Researcher: The target is an HMA domain-containing protein from Thermotogae, its residues written without a prefix: MKKVIIIEGMTCDHCVMHVKKELEKLEGVKILSVEIGKAIIEGENLDDNLIKEAVDEAGYEVKEIKENDDEEHHMEHKHHQHEKHHHGHHNKKEGHSGNCCH

The starting antibody Fv, numbered sequentially along its heavy (H:) and light (L:) chains: VH: QVQLQQSGGGLVQPGGSMKIFCAASGFKFSPYAYDWVRQSPEKGLEWVAEILGKANSHETYYAESVKGRFTITRDDSKSRMSLQMNSLRAEDTGIYYCSGEIRKESYWGQGTTVTVSS VL: DIQLTQTPLSLPVSLGDQASISCRSSQSFLNKKDSSFIHWYLQKPGQSPKLLIYKASKRASGVPDRFSGSGSGTDFTLKISSVEAEDLGVYFCSQTFSPKTFGGGTKLEIK

In silico complex, binder last:
Amino acid sequence: MKKVIIIEGMTCDHCVMHVKKELEKLEGVKILSVEIGKAIIEGENLDDNLIKEAVDEAGYEVKEIKENDDEEHHMEHKHHQHEKHHHGHHNKKEGHSGNCCH
Amino acid sequence: QVQLQQSGGGLVQPGGSMKIFCAASGFKFSPYAYDWVRQSPEKGLEWVAEILGKANSHETYYAESVKGRFTITRDDSKSRMSLQMNSLRAEDTGIYYCSGEIRKESYWGQGTTVTVSS
Amino acid sequence: DIQLTQTPLSLPVSLGDQASISCRSSQSFLNKKDSSFIHWYLQKPGQSPKLLIYKASKRASGVPDRFSGSGSGTDFTLKISSVEAEDLGVYFCSQTFSPKTFGGGTKLEIK
Repeated sequence: MKKVIIIEGMTCDHCVMHVKKELEKLEGVKILSVEIGKAIIEGENLDDNLIKEAVDEAGYEVKEIKENDDEEHHMEHKHHQHEKHHHGHHNKKEGHSGNCCH
Repeated sequence: QVQLQQSGGGLVQPGGSMKIFCAASGFKFSPYAYDWVRQSPEKGLEWVAEILGKANSHETYYAESVKGRFTITRDDSKSRMSLQMNSLRAEDTGIYYCSGEIRKESYWGQGTTVTVSS
Repeated sequence: DIQLTQTPLSLPVSLGDQASISCRSSQSFLNKKDSSFIHWYLQKPGQSPKLLIYKASKRASGVPDRFSGSGSGTDFTLKISSVEAEDLGVYFCSQTFSPKTFGGGTKLEIK
């Protein structure tokens, strides 16, 4: 099961490391990507409350958790975003809070 | 019981190299991130490097002062983390600690002294 | 890098005194959880540091309730309500908002 996590409060690459570090503590998790404002993880029986707790422990806040793998549909047309190829993009909101890590 | 046991260290000349180790016991090593923090009278406690766990493919991070000279690695089959230190300078002298957060508790090794001196 | 300035550098006390140690960051961590990034350690002579307070105010496991932490913005404080002999050593604050940094330490010692 793939989950797309939208995160507020991240502003730089060091924030990314902290989110990675807390998310990896989840049992059975595979971290597919973490970037400013967004994490994509995969695993069986991932509990949304534990995901929220992990992001909170890193010092940030989950805005939304989606269960899908639609990234490929619309490509980031394409632009979307930074996302992976395969094209995808829906409407999602990026994290852009004003906090800066470093 | 959780333990981080360090080994290695000693005296080395400027420009030389040294590798120090941190061995874990009492818990499953692979899921957790570990770091090195060093301590000297002049600079106090100073973070050096970090290596993330299996879910993050052991990604590594370094303090600017050691980037390019130090390499943190881990061998999960041996429950061990290492720090290779090259091109050592006098300012690298200090006590090096490994540390990690295991099951929401903070653990530190006992410390390993590295002395860089002519 | 975020610098942490601790005051005082040395704090002589008698047993039973109240002690207060300050940690000031060079810039704000403000987000909605601004305290999440400050932690306190005690290092006794010949030992490695041990976590005492995390997220500015939460006591680590086994830490007595005479230790308390507080603060927000750039100013953080560790208090010991009644100093005991086992509390002597060097106290460090640290921040984890950016590349981890530590304060310069405060030595709590008998006067």

Modeller: All structures and outcomes here are computed predictions, with no binding measurements behind them.

Researcher: L:P99->L, in CDR-L3: keep or toss, going by predicted binding?

Modeller: Keep; predicted binding improves, making this candidate the incumbent. Proline rests against H14, whereas leucine reaches M17 on the same target helix. The pose shifts, costing the L:F37 contact with G59 and the L:S98 backbone hydrogen bond to H14. Pairing leucine with hydrophobic methionine plausibly outweighs those losses.

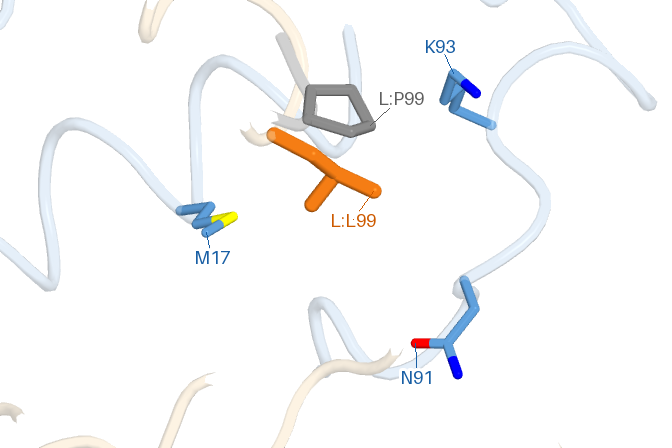
L:P99->L near M17, with the old binder laid onto the new pose (old side chain gray, new orange, target residues blue). Here and below, any dashes link polar atoms that lie close in one sampled model; the discussion ignores those that don't recur across predictions.

Researcher: Which direction does affinity move with L:S98->A and L:L99->F together?

Modeller: Upward, in the prediction, and both edits carry forward. Alanine keeps serine's contact with H14 without a hydroxyl, while phenylalanine spans H14 and M17 in a shifted pose. Both make the loop's surface more hydrophobic, but this candidate cannot apportion the credit.

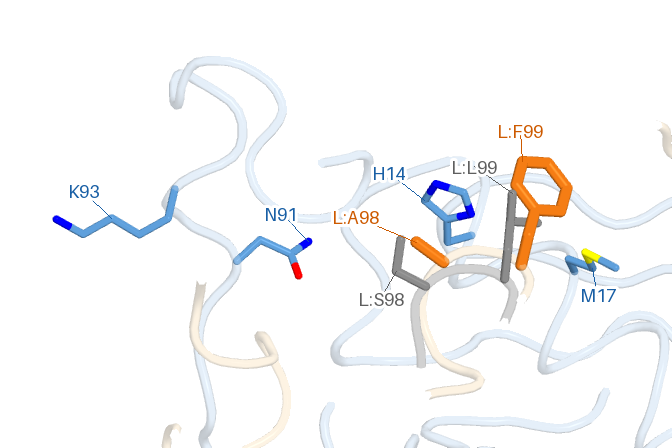
L:S98->A and L:L99->F beside H14 and M17.

Researcher: Classify L:K55->Y, in CDR-L2, plus L:F99->S: affinity-enhancing, affinity-reducing or neutral?

Modeller: Affinity-reducing, as modelled. Tyrosine lies against E57 but cannot replace lysine's salt bridge. Serine leaves M17 and only grazes H14. The pose moves and L:K32 gains a salt bridge to E61, apparently too little compensation. Either edit could be responsible.

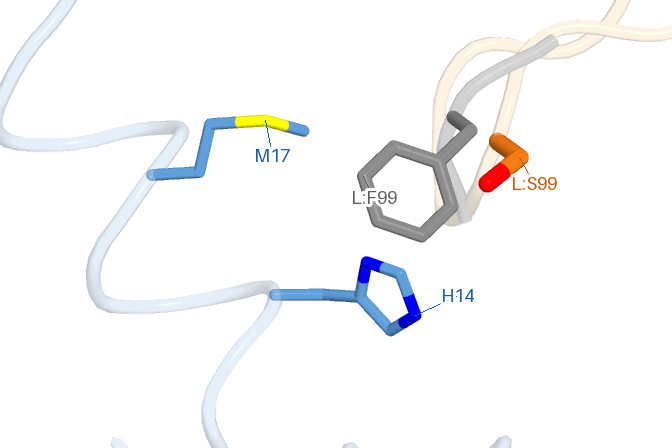
L:F99->S with H14 and M17.

Researcher: Does H:G53->Y, in CDR-H2, give the target a stronger partner than the incumbent?

Modeller: No, a far weaker one is predicted. Tyrosine keeps glycine's backbone hydrogen bond to E24 and adds side-chain contact there. However, the pose shifts: H:A55 leaves E24 and V29, and H:N56 loses its hydrogen bond to the K20 backbone. Despite new contacts at K21 and K25, the ring seems too bulky for this loop's fit.

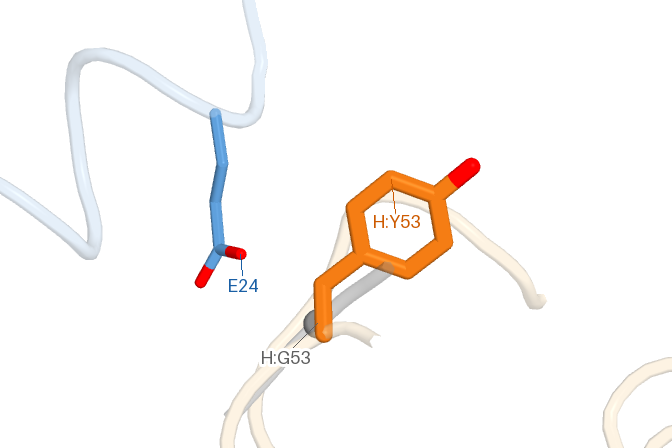
H:G53->Y at E24, with the old binder laid onto the new pose.

Researcher: H:E50->P in CDR-H2 with L:N31->Q in CDR-L1: keep or toss?

Modeller: Toss; computed binding worsens. Proline gives up glutamate's salt bridge to K21 and merely brushes M17. Asparagine only skimmed G59 and Y60, while the longer glutamine hydrogen-bonds to the G9 backbone. In the altered pose, L:F37 and the L:F97 backbone also lose contact with H18. Those losses at K21 and H18 may explain the drop, though neither edit is isolated.

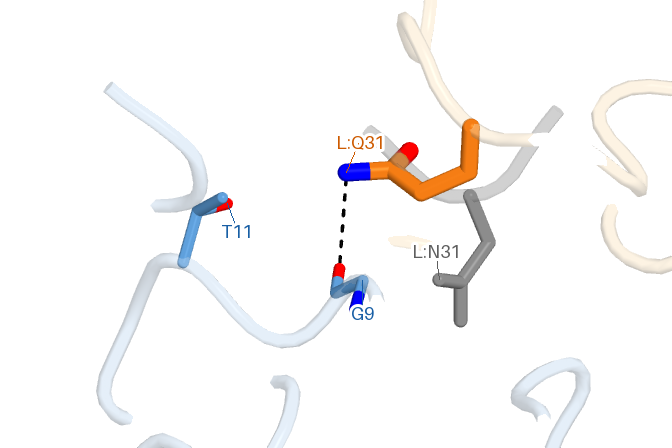
L:N31->Q near G9 and T11, with the old binder laid onto the new pose.

Researcher: Where does affinity go with H:E101->D in CDR-H3 and L:L30->V in CDR-L1?

Modeller: Nowhere; the prediction stays about level, so the incumbent stands. The shorter aspartate loses the salt bridge to K25, although H:Y32 now leans on that lysine. Valine swaps leucine's faint contact with C100 for a faint one with T11. The bridge may be dispensable, or its loss offset.

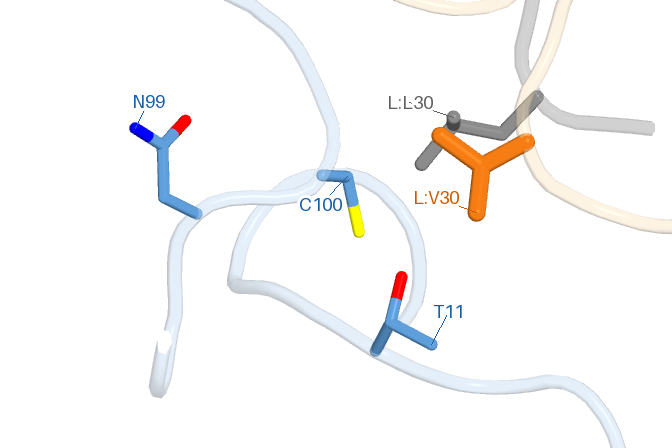
L:L30->V with T11 and C100.

Researcher: How would you classify L:F99->W?

Modeller: Affinity-reducing, by prediction. Tryptophan retains H14 and M17, adds a hydrogen bond to H14 and reaches H96. Those contacts don't explain the decline; perhaps the larger ring fits less comfortably.

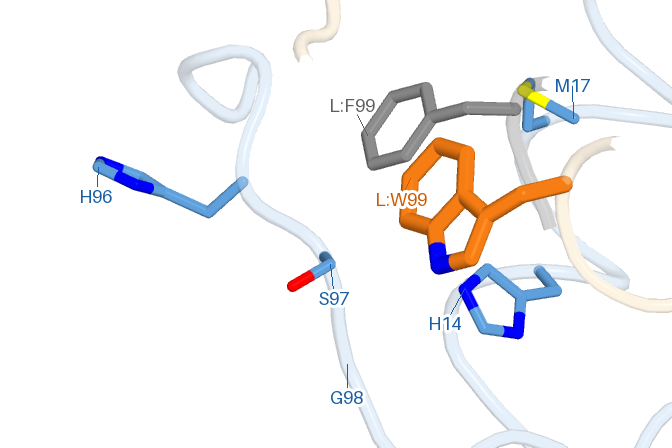
L:F99->W among H14, M17 and H96.

Researcher: Does going back with L:F99->L make a stronger partner?

Modeller: No, a roughly equivalent one in the model, so phenylalanine stays. Leucine holds M17 without H14, suggesting that M17 matters more at this position. Since this candidate retains L:A98, it also hints that L:S98->A contributed to the earlier paired gain.

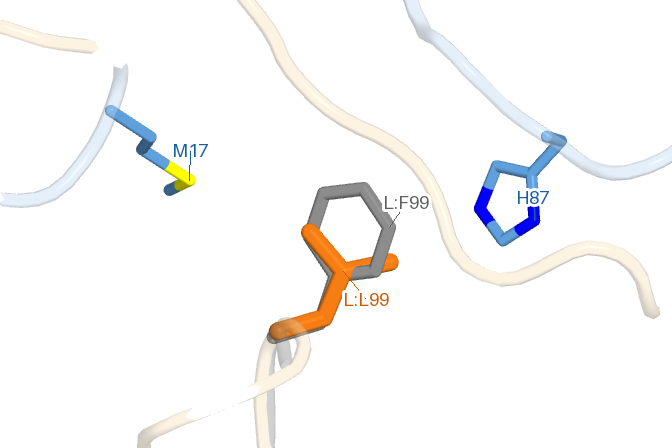
L:F99->L near M17, with the old binder laid onto the new pose.

Researcher: H:S57->Q in CDR-H2 with L:K55->N: keep or toss?

Modeller: Either; predicted binding is essentially unaffected, and neither edit is adopted. Serine has no steady target contact, and glutamine just grazes I31. Asparagine replaces the salt bridge to E57 with a hydrogen bond, so a neutral polar partner may suffice there.

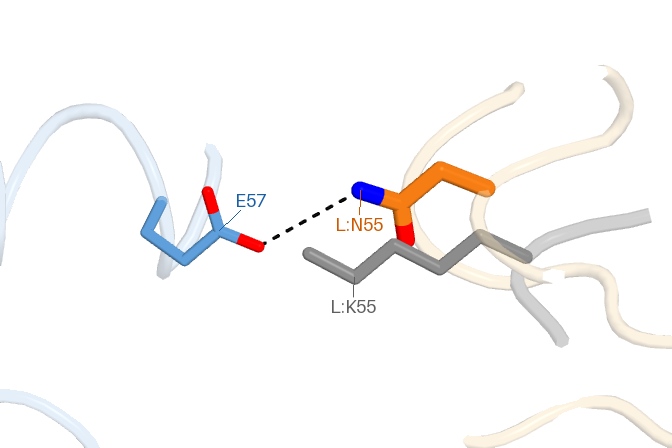
L:K55->N beside E57.

Researcher: Which way does L:F99->T move affinity?

Modeller: Downward, as computed. Threonine loses M17 and scarcely reaches H14. Its neighbours suffer too, with L:F97 coming off H18 and L:A98 off H14, although H:L52 gains K20 and L:K32 bridges to E61. A small polar side chain probably cannot support this loop against the helix.

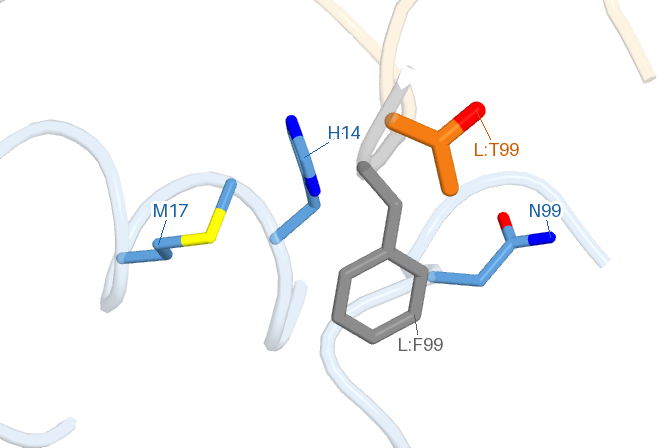
L:F99->T with H14 and M17.

Researcher: Classify H:N56->D, in CDR-H2, combined with L:F99->Y.

Modeller: Strongly affinity-reducing, in the prediction. Asparagine hydrogen-bonds to E24 and the K20 backbone; aspartate loses both, keeping only a slight touch on I31. It lacks the amide donor and would bring negative charge near E24. Tyrosine keeps H14 but loses M17, and the pose shifts. Both edits are plausible culprits.

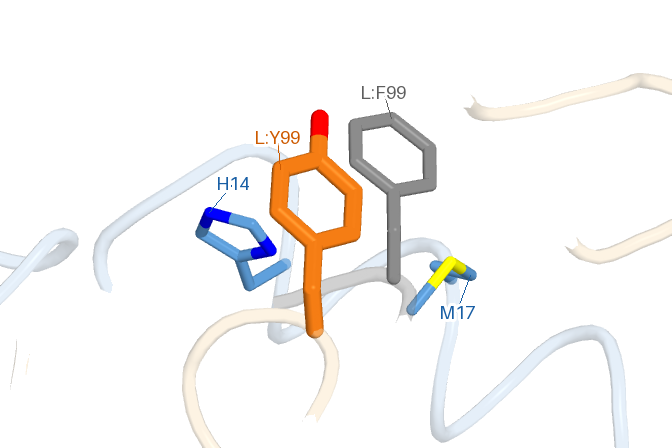
L:F99->Y with H14 and M17.

Researcher: Do L:L30->S and L:F97->I, in CDR-L3, make a stronger partner than the incumbent?

Modeller: No, a comparable one is expected, and the incumbent remains. Serine drops leucine's marginal contact with C100. Isoleucine loses phenylalanine's side-chain contact with H18 but, in a shifted pose, preserves the C100 contact and the backbone hydrogen bond to H18. That bond needs no aromatic ring, which may explain the tolerance.

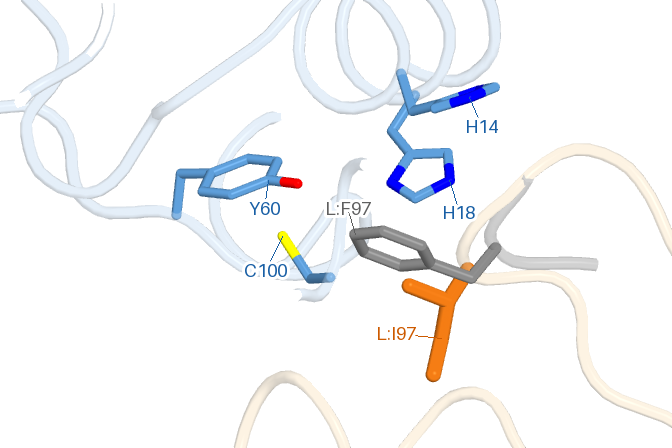
L:F97->I with H18 and C100.

Researcher: L:F37->L, in CDR-L1: keep or toss?

Modeller: Toss; predicted binding worsens sharply. Phenylalanine lies against H18, while leucine only skims E57 and A58. The pose changes, and L:F97 also slips off H18. The flat ring probably provides a seat for the histidine that branched leucine cannot.

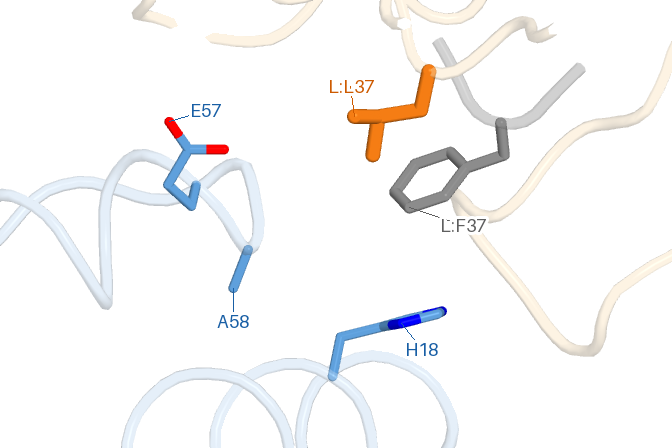
L:F37->L with H18, E57 and A58.

Researcher: What happens to affinity with H:P31->R in CDR-H1 plus H:E101->D?

Modeller: It moves upward in the model, and both edits join the incumbent. Proline hardly reaches E24, whereas the long arginine hydrogen-bonds to the K25 backbone and lies along K25 and E27, where the helix gives way to a loop. Aspartate again forfeits the K25 salt bridge. As the pose adjusts, H:Y32 meets K25, H:A33 meets K21 and H:E50 meets M17, while H:A55 leaves V29. Arginine is the likelier contributor, since aspartate appeared in a neutral pair earlier, but it is not isolated.

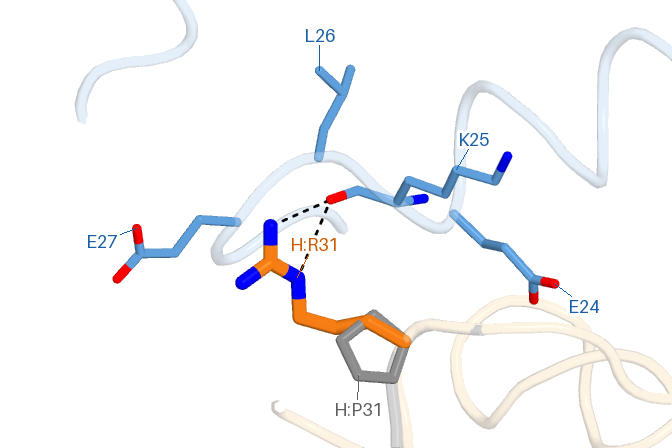
H:P31->R near E24, K25 and E27, with the old binder laid onto the new pose.

Researcher: How would you classify L:K33->M, in CDR-L1?

Modeller: Neutral, as predicted, so lysine stays. Methionine preserves the contact with G59 but loses the salt bridge to D56 and the hydrogen bond to the Y60 backbone. The pose shifts and L:L30 leaves H102. The contacts don't explain why this costs so little.

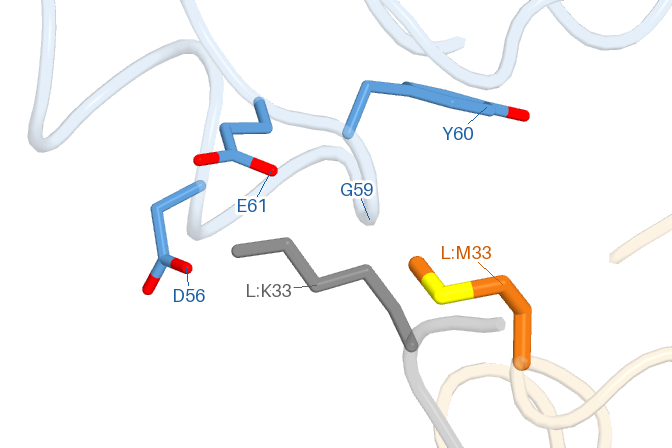
L:K33->M with D56, G59 and Y60.

Researcher: Which design comes out best overall?

Modeller: The one carrying H:P31->R, H:E101->D, L:S98->A and L:P99->F. Its predicted binding is far better than the start's, with a confidently modelled interface.

Its sequence is: VH: QVQLQQSGGGLVQPGGSMKIFCAASGFKFSRYAYDWVRQSPEKGLEWVAEILGKANSHETYYAESVKGRFTITRDDSKSRMSLQMNSLRAEDTGIYYCSGDIRKESYWGQGTTVTVSS VL: DIQLTQTPLSLPVSLGDQASISCRSSQSFLNKKDSSFIHWYLQKPGQSPKLLIYKASKRASGVPDRFSGSGSGTDFTLKISSVEAEDLGVYFCSQTFAFKTFGGGTKLEIK

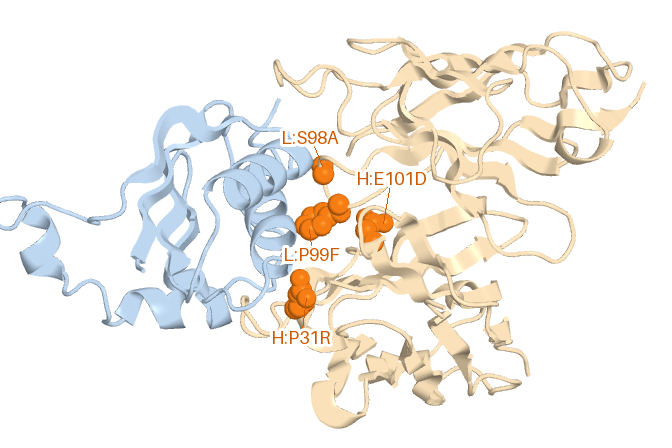
The final complex, target pale blue and binder pale orange, with side chains that differ from the start as orange spheres.

Researcher: What does this target want from a binder?

Modeller: The predictions favor covering the helical face from H14 to K25. On the light chain, that means aromatic L:F37 against H18, alanine at L:98 beside H14, and phenylalanine or leucine at L:99 against M17. On the heavy chain, they favor tiny H:G53 at E24. With less certainty, because the evidence comes from paired edits, they also favor the H:N56 amide bonding to K20 and E24, acidic H:E50 opposite K21, and long H:R31 reaching K25 and E27.

Substitutions at L:30, L:33, L:97 and H:57 appear tolerated, as does asparagine at L:55. The predictions argue against bulk at H:53, removing the ring at L:37, and small polar residues or tryptophan at L:99. Extra contacts are no guarantee of better predicted binding, especially when they displace those at H18, K20 or E24.